Antibody replacements against the PCI domain of COP9 signalosome subunit 11

The target is the PCI domain of COP9 signalosome complex subunit 11 from Kluyveromyces lactis: QLIIDIPNLVELMVTLPKDDIFISNETMFYIITVSALVSIPLDNLDTFIHLEELEQFHKHFDVLAGKGKLIINSKFMKFFDWWHNDMERLCKQDYFLEKKWDIISKTMRQKMYAFYLRIATKIQISYLSERVGISREIVTQEITQLISEACLNFQIHDDLILYQKFDPQM

The starting antibody Fv, numbered sequentially along each chain, was: VH: QVQLVQSGAEVKKPGASVKVSCKASGYTFTDYYMHWVRQAPGQGLEWMGWIDPDYGETNFAQIFQGRVTLTRDTSISTAYMDLNRLKSDDTAVYYCARPLGEPGGDEGDAFGVWGAGTTVTVSS VL: DIQMTQSPSSLSASVGDRVTITCQASQDKWILVNWYQQQPGKAPKLLIYDDKDLHTGVPSRFSGSGSGTDFTFTISSLQPEDIGTYYCQQTLIGVTFGGGTKLEIK

Backbone model:
């Protein structure tokens, strides 16, 4: 269970006050961007940003689309550079997001792990650690949890995450 | 320096087979996919397939499925492309090409290094 | 697979002209597009990758951009050595090239 599912996120965005009495436009943008990146499956981001109910936010979706494009094309170093240098700093200044940041960040890392485990039979833990900017120990723990919870056919040997049926070279 | 050196030109008759080699140097051969692209005279570039030299896994363009075989010999850092049941319209220059980065890496899948090409002529 | 429709198929321009070549993807799948130059008798050479990033050693007169299904390659001031055929390429869903644009100097 992530922060918000798509129907609840859409309902929240449509019903929010349009003036800035309680939430600035900048803060609204960060909440929307982080919630969408965390909650929406990568394949569905294009559909989400073009929903008619969200027309009033379409001019702000350029950032979300740009970051989604990075993820879909495996540009994770560029994505997490932005995530840590810009988004994390700004979101930790917000009362609501600051309290949820560790969960939000872990969920985003898990999206990256799931992407790589779908397309690769061999991955170095140090490679993932460099892309997400956290220790190898934390990556190992999170990958082990993901493999166990999703019942994936991978094993960890030292720095390597290997598909169980590794074929020998010809 | 990264190099891809291809075997020499081939002349074949219809129905024969051809094997083109591509020897890699200047990098770790098993870390990068190897792609094969052909170009008929006066025509554009046509992707044929890739091989993962580490595992031997391959993927082919649909039009070449069943006719092309990609292999490699990691001990000499060499990839091979075999095309069988040759037809006159298989006359082309055949290129090997390496991506900028490893599979799934941030450096991308654009073909940053190309061999010089191997001309294969199929004529009766 | 995603089809890449490249236009124009040929182009003639003068030294110093701004040249624009376009590619259109058959589907909006958030692809990134690469651009290659092929001079006569030579292998293709990578110029731009990931829509807009210059490959090492490529002059800054070359640029690229992309939005949705529409991708653009630009030479800001054409030089005599820019003669050749230009190809766009996507690698996300299969590997497909555009049909090519033959560039000639008037």
């Amino acid at each position: 269970q992530l922060i918000i599912d798509i129907p609840n996120l859409v309902e929240l965005m449509v019903t929010l006050p349009k003036d800035d009495i309680f939430i600035s436009n900048e803060t609204m943008f960060y909440i929307i961007t982080v919630s969408a990146l965390v909650s929406i499956p990568l394949d569905n981001l294009d559909t989400f940003i073009h929903l008619e109910e969200l027309e009033q936010f379409h001019k702000h979706f350029d950032v979300l689309a740009g970051k989604g494009k990075l993820i879909i094309n495996s540009k994770f170093m560029k994505f997490f550079d932005w995530w840590h240098n810009d988004m994390e700093r700004l979101c930790k200044q917000d009362y609501f997001l600051e309290k949820k940041w560790d969960i939000i960040s872990k969920t985003m890392r898990q999206k990256m792990y799931a992407f790589y485990l779908r397309i690769a039979t061999k991955i170095q833990i140090s490679y993932l650690s460099e892309r997400v900017g956290i220790s190898r120990e934390i990556v190992t723990q999170e990958i082990t949890q993901l493999i166990s919870e999703a019942c994936l056919n991978f094993q960890i040997h030292d720095d390597l995450i290997l598909y169980q049926k590794f074929d020998p070279q010809m | 320096q990264v190099q891809l050196v291809q075997s020499g030109a081939e002349v074949k008759k219809p129905g024969a087979s051809v094997k083109v080699s591509c020897k890699a140097s200047g990098y770790t051969f098993t870390d990068y996919y190897m792609h094969w692209v052909r170009q008929a005279p006066g025509q554009g570039l046509e992707w044929m397939g890739w091989i993962d030299p580490d595992y031997g896994e391959t993927n082919f363009a649909q039009i070449f499925q069943g006719r092309v075989t990609l292999t490699r010999d990691t001990s000499i850092s060499t990839a091979y492309m075999d095309l069988n049941r040759l037809k006159s319209d298989d006359t082309a220059v055949y290129y090997c090409a390496r991506p900028l980065g490893e599979p799934g890496g941030d450096e991308g899948d654009a073909f940053g290094v190309w061999g010089a090409g191997t001309t294969v002529t199929v004529s009766s | 697979d995603i089809q890449m429709t490249q236009s124009p198929s040929s182009l003639s321009a003068s030294v110093g002209d701004r040249v624009t070549i376009t590619c259109q993807a058959s589907q909006d799948k958030w692809i990134l597009v690469n651009w290659y130059q092929q001079q006569p008798g030579k292998a293709p050479k990578l110029l731009i990758y990931d829509d807009k990033d210059l490959h090492t050693g490529v002059p800054s007169r070359f640029s690229g951009s992309g939005s949705g299904t529409d991708f653009t390659f630009t030479i800001s001031s054409l030089q005599p050595e820019d003669i050749g055929t230009y190809y766009c390429q996507q690698t996300l869903i299969g590997v497909t090239f555009g049909g090519g644009t033959k560039l000639e100097i008037k």

All structures and binding effects here were predicted by computation, and none was measured.

The first design carried VH E107D, shortening a CDR-H3 glutamate that formed a salt bridge with target Arg131. Predicted affinity was essentially unchanged, so the starting antibody remained the incumbent, the best design so far. Asp107 made no steady contact, and VH Tyr55 stopped packing on target Lys122, suggesting that neither interaction was critical.

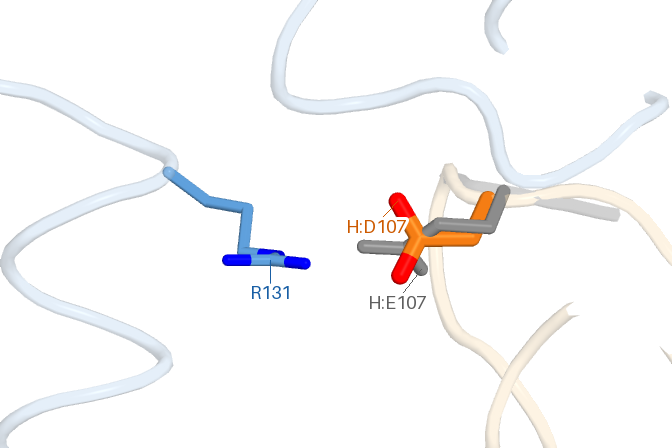
VH E107D near target Arg131, with the old side chain gray, the new one orange and target residues blue. Each close-up shows one of several predicted models, with close polar atoms joined by dashes; the text follows the consensus of the predictions, so the two can differ.

VL I31Q replaced a CDR-L1 isoleucine whose backbone hydrogen-bonded to target Lys69. This design came out ahead in the prediction and became the incumbent. Gln31 kept that bond, while VH Gly105 lost its backbone bond to target Tyr127. The contacts did not explain the gain.

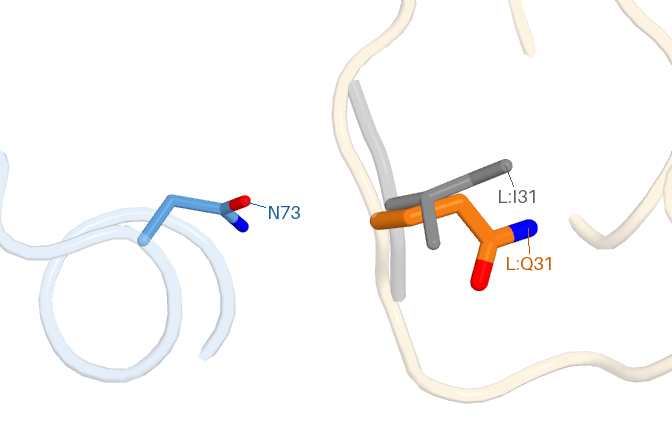
VL I31Q beside target Asn73.

In CDR-H3, VH G105H put a ring where glycine had only grazed target Ser74, Tyr116 and Tyr127. The result was a predicted gain, and the replacement was kept. His105 packed against Tyr127, probably supplying aromatic contact that glycine, with no side chain, could not.

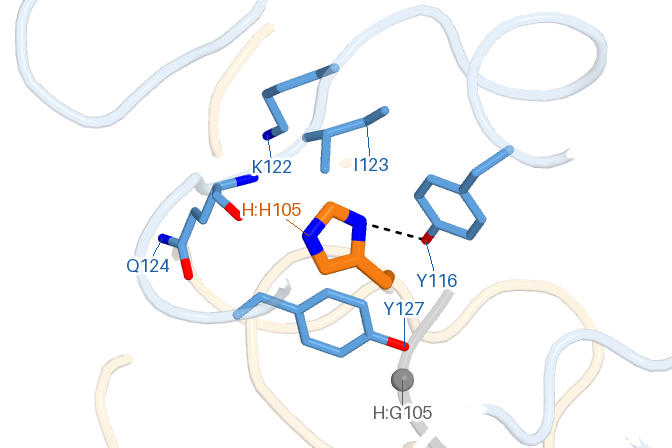
VH G105H with target Tyr116, Lys122 and Tyr127, the old binder overlaid on the new pose.

VL I93N changed a CDR-L3 residue that had no stable contact with the target. Predicted binding stayed level, and the incumbent stood. Asn93 made no lasting contact either, which likely explained why polarity mattered little here.

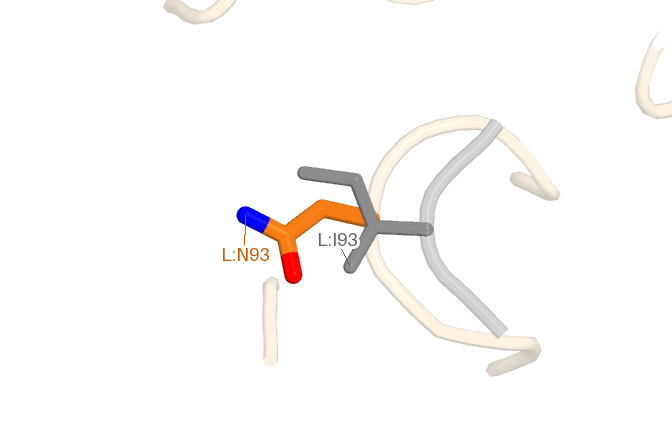
VL I93N, with no target residue near enough to draw.

VL L32P replaced a CDR-L1 leucine that lay against target Lys69, Asn73 and Lys75 and hydrogen-bonded to Asn73 through its backbone. The design was a far poorer predicted binder and was dropped. No reliable bound arrangement emerged. Proline restricts the backbone and lacks an amide hydrogen, so it may have distorted the loop as well as removing leucine's packing.

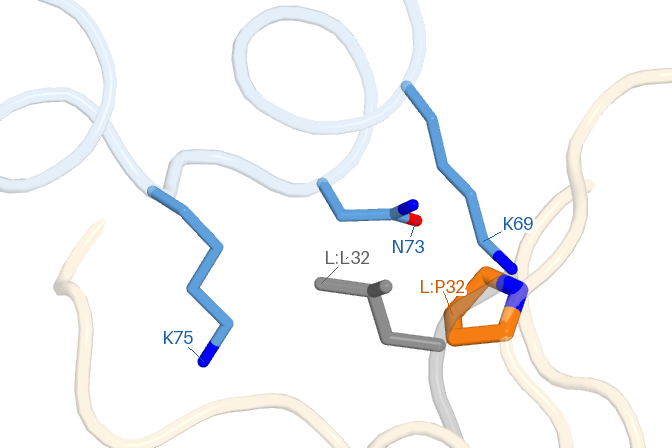
VL L32P with target Lys69, Asn73 and Lys75.

VH E107D was then tried on the current incumbent, where Glu107 had no steady target contact. It left predicted affinity about the same and was not kept. Asp107 was equally unengaged, while VH Glu102 gained a salt bridge to target Arg131. That arginine apparently could pair with different loop acids.

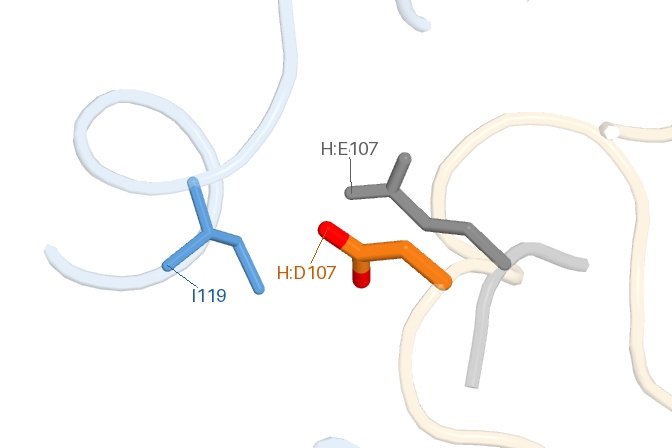
VH E107D near target Ile119.

VH E57W placed a large aromatic residue at a CDR-H2 position with no persistent target contact. The design finished level in the prediction and was set aside. Trp57 packed on target Thr121, and VH Glu102 again paired with target Arg131, but added contact did not guarantee a predicted gain.

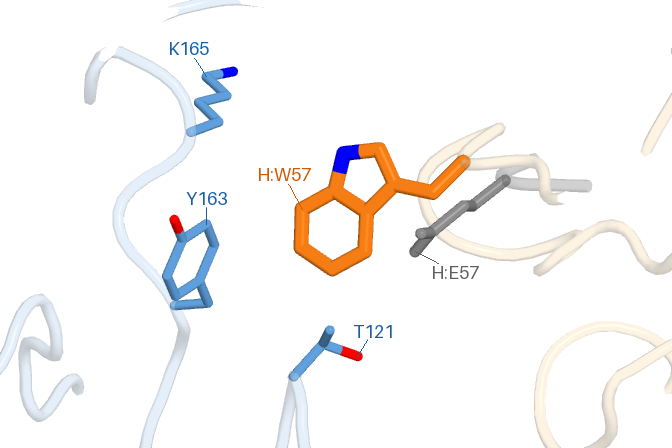
VH E57W with target Thr121, Tyr163 and Lys165.

Nearby, VH Y55N removed a ring that rested on target Lys122. Predicted binding hardly moved, and the incumbent stayed. Asn55 held no steady contact, suggesting that the ring had contributed little in this pose.

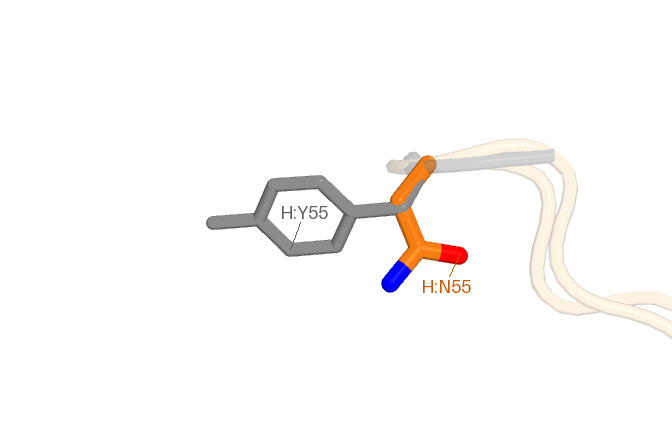
VH Y55N, the old binder overlaid on the new pose, with no target residue within drawing range.

VH E102Q neutralized a CDR-H3 glutamate that packed on target Arg131 but also sat near the like-charged target Glu130. The replacement was predicted to boost binding and joined the incumbent. Gln102 had no steady contact, so relief of repulsion was a plausible cause, although the interface also shifted. VH Tyr55 gained packing on target Lys165 and a hydrogen bond to the backbone of target Tyr163, and the VH Asp106 backbone bonded to target Lys75. Meanwhile VL Trp30, Gln31 and Leu32 lost hydrogen bonds to target Asp46, Lys69 and Asn73, respectively.

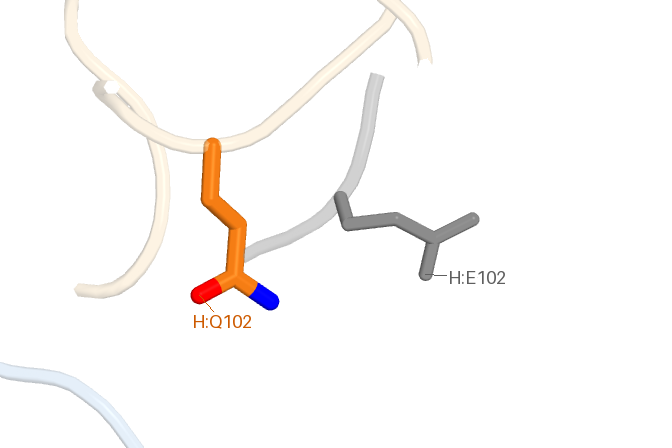
VH E102Q, the old binder overlaid on the new pose, with no target residue close enough to show.

VH G104D added an acid where a CDR-H3 glycine lightly brushed target Ser74, Phe76, Tyr116 and Ile119. It came out behind in the prediction and was discarded. Asp104 packed on target Tyr116 and Ala120 and made a backbone hydrogen bond to Tyr116. Among other shifts, VH Asp31 lost its salt bridge to target Lys122, VH Tyr55 lost contacts with target Thr121 and Tyr163, and VL Asp28 approached the like-charged target Asp46. A charged side chain in this largely nonpolar spot may have displaced the antibody.

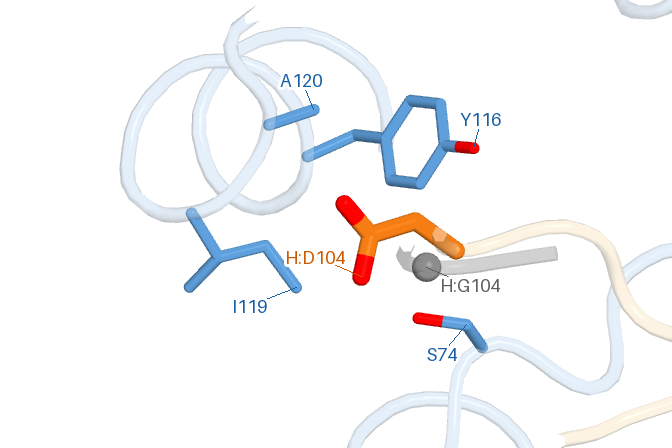
VH G104D among target Ser74, Tyr116, Ile119 and Ala120.

VH D54M replaced a CDR-H2 aspartate that formed a salt bridge with target Lys122. Predicted affinity was similar, and the incumbent held. Met54 found no steady partner. The bridge may have been dispensable because VH Asp31 also paired with that lysine.

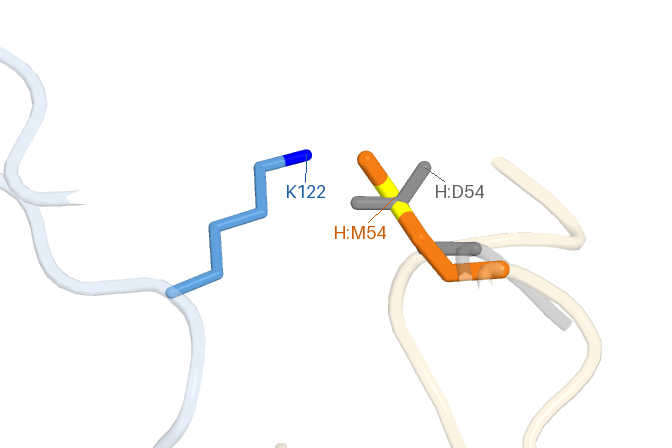
VH D54M beside target Lys122.

VL W30E exchanged a CDR-L1 tryptophan that covered target Leu45, Asp46, Ala65, Gly68, Lys69 and Ile72, with a backbone hydrogen bond to target Asn73. The design showed a predicted loss and was rejected. Glu30 retained the bond but packed only on Ile72. This largely nonpolar helical patch probably suited a broad ring better than an acid, especially with Asp46 nearby.

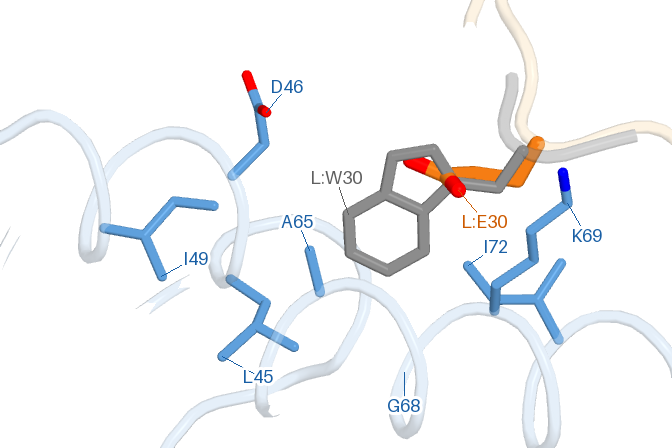
VL W30E with target Leu45, Asp46, Ala65, Gly68, Lys69 and Ile72.

In CDR-L2, VL D50F replaced the aspartate salt-bridged to target Lys75. It was predicted to diminish binding sharply, leaving the incumbent in place. Phe50 packed on the lysine, and VH Asp106 lost its backbone bond to it. Packing apparently could not substitute for charge pairing at a residue engaged by both chains.

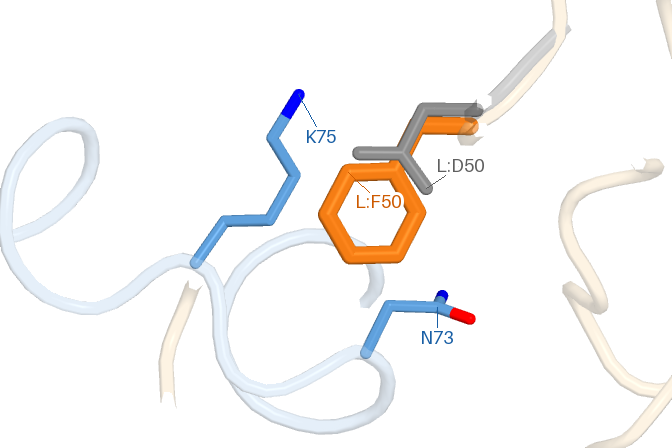
VL D50F with target Asn73 and Lys75.

VH Y55F removed the hydroxyl from a tyrosine that now packed on target Thr121, Tyr163 and Lys165 and hydrogen-bonded to the latter two. The prediction was about even, so tyrosine stayed. Phe55 kept the packing without the hydrogen bonds, implying that they added little.

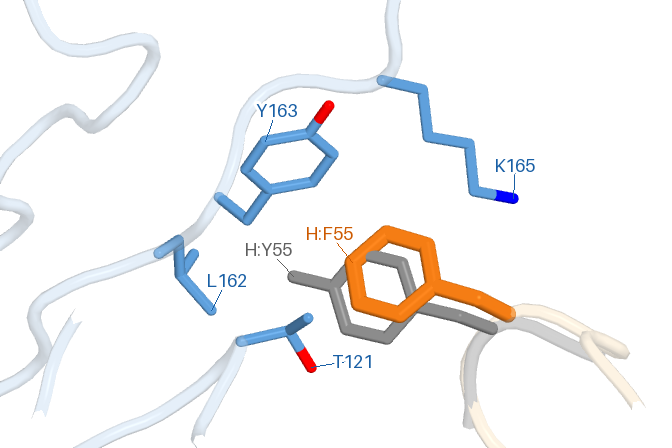
VH Y55F with target Thr121, Leu162, Tyr163 and Lys165.

VH D54N swapped the aspartate paired with target Lys122 for its neutral amide. Predicted binding was again comparable, and the incumbent remained. Like methionine, Asn54 made no stable contact, supporting the view that this charge was optional.

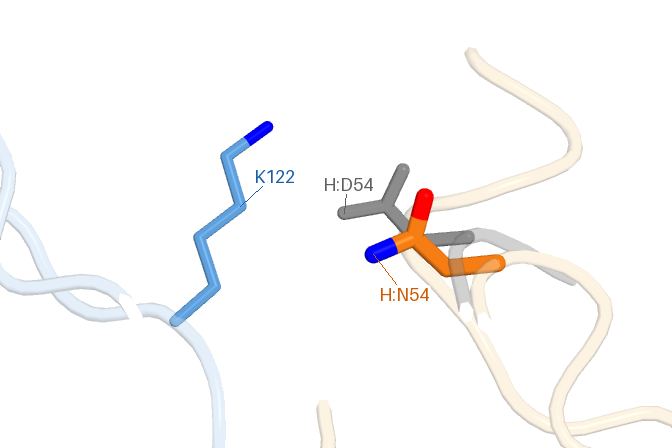
VH D54N beside target Lys122.

The best design overall combined VL I31Q with VH G105H + E102Q. Its predicted affinity was much higher than that of the start, and its interface was modelled with confidence: VH: QVQLVQSGAEVKKPGASVKVSCKASGYTFTDYYMHWVRQAPGQGLEWMGWIDPDYGETNFAQIFQGRVTLTRDTSISTAYMDLNRLKSDDTAVYYCARPLGQPGHDEGDAFGVWGAGTTVTVSS VL: DIQMTQSPSSLSASVGDRVTITCQASQDKWQLVNWYQQQPGKAPKLLIYDDKDLHTGVPSRFSGSGSGTDFTFTISSLQPEDIGTYYCQQTLIGVTFGGGTKLEIK

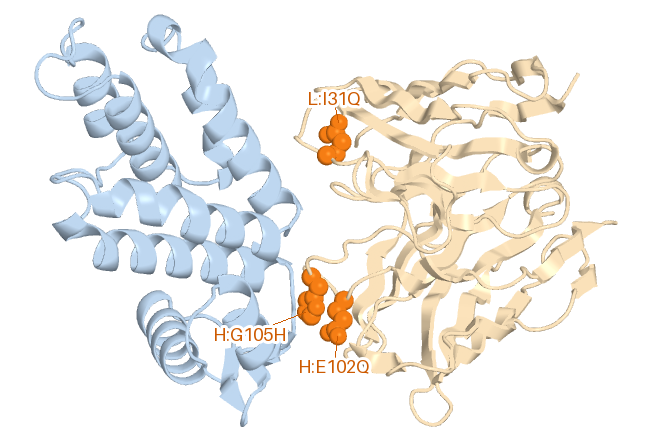
The final complex, with the target pale blue, the binder pale orange and side chains differing from the start as orange spheres.

For this target, the predictions favored a broad aromatic at VL 30 over the helical patch around target Ile72, leucine at VL 32, and an acid at VL 50 facing target Lys75. They also favored histidine at VH 105 against target Tyr116 and Tyr127, glycine at VH 104, and glutamine at VH 102 and VL 31. VH Asp106, VL Asp51 and VL Asp53 paired with target Arg131, Lys69 and Lys78, respectively, but were never replaced, so their importance remained untested. VH 54, 55, 57 and 107 and VL 93 tolerated the replacements tried. The predictions argued most strongly against proline at VL 32 and phenylalanine at VL 50, and also against acids at VL 30, VH 102 and VH 104.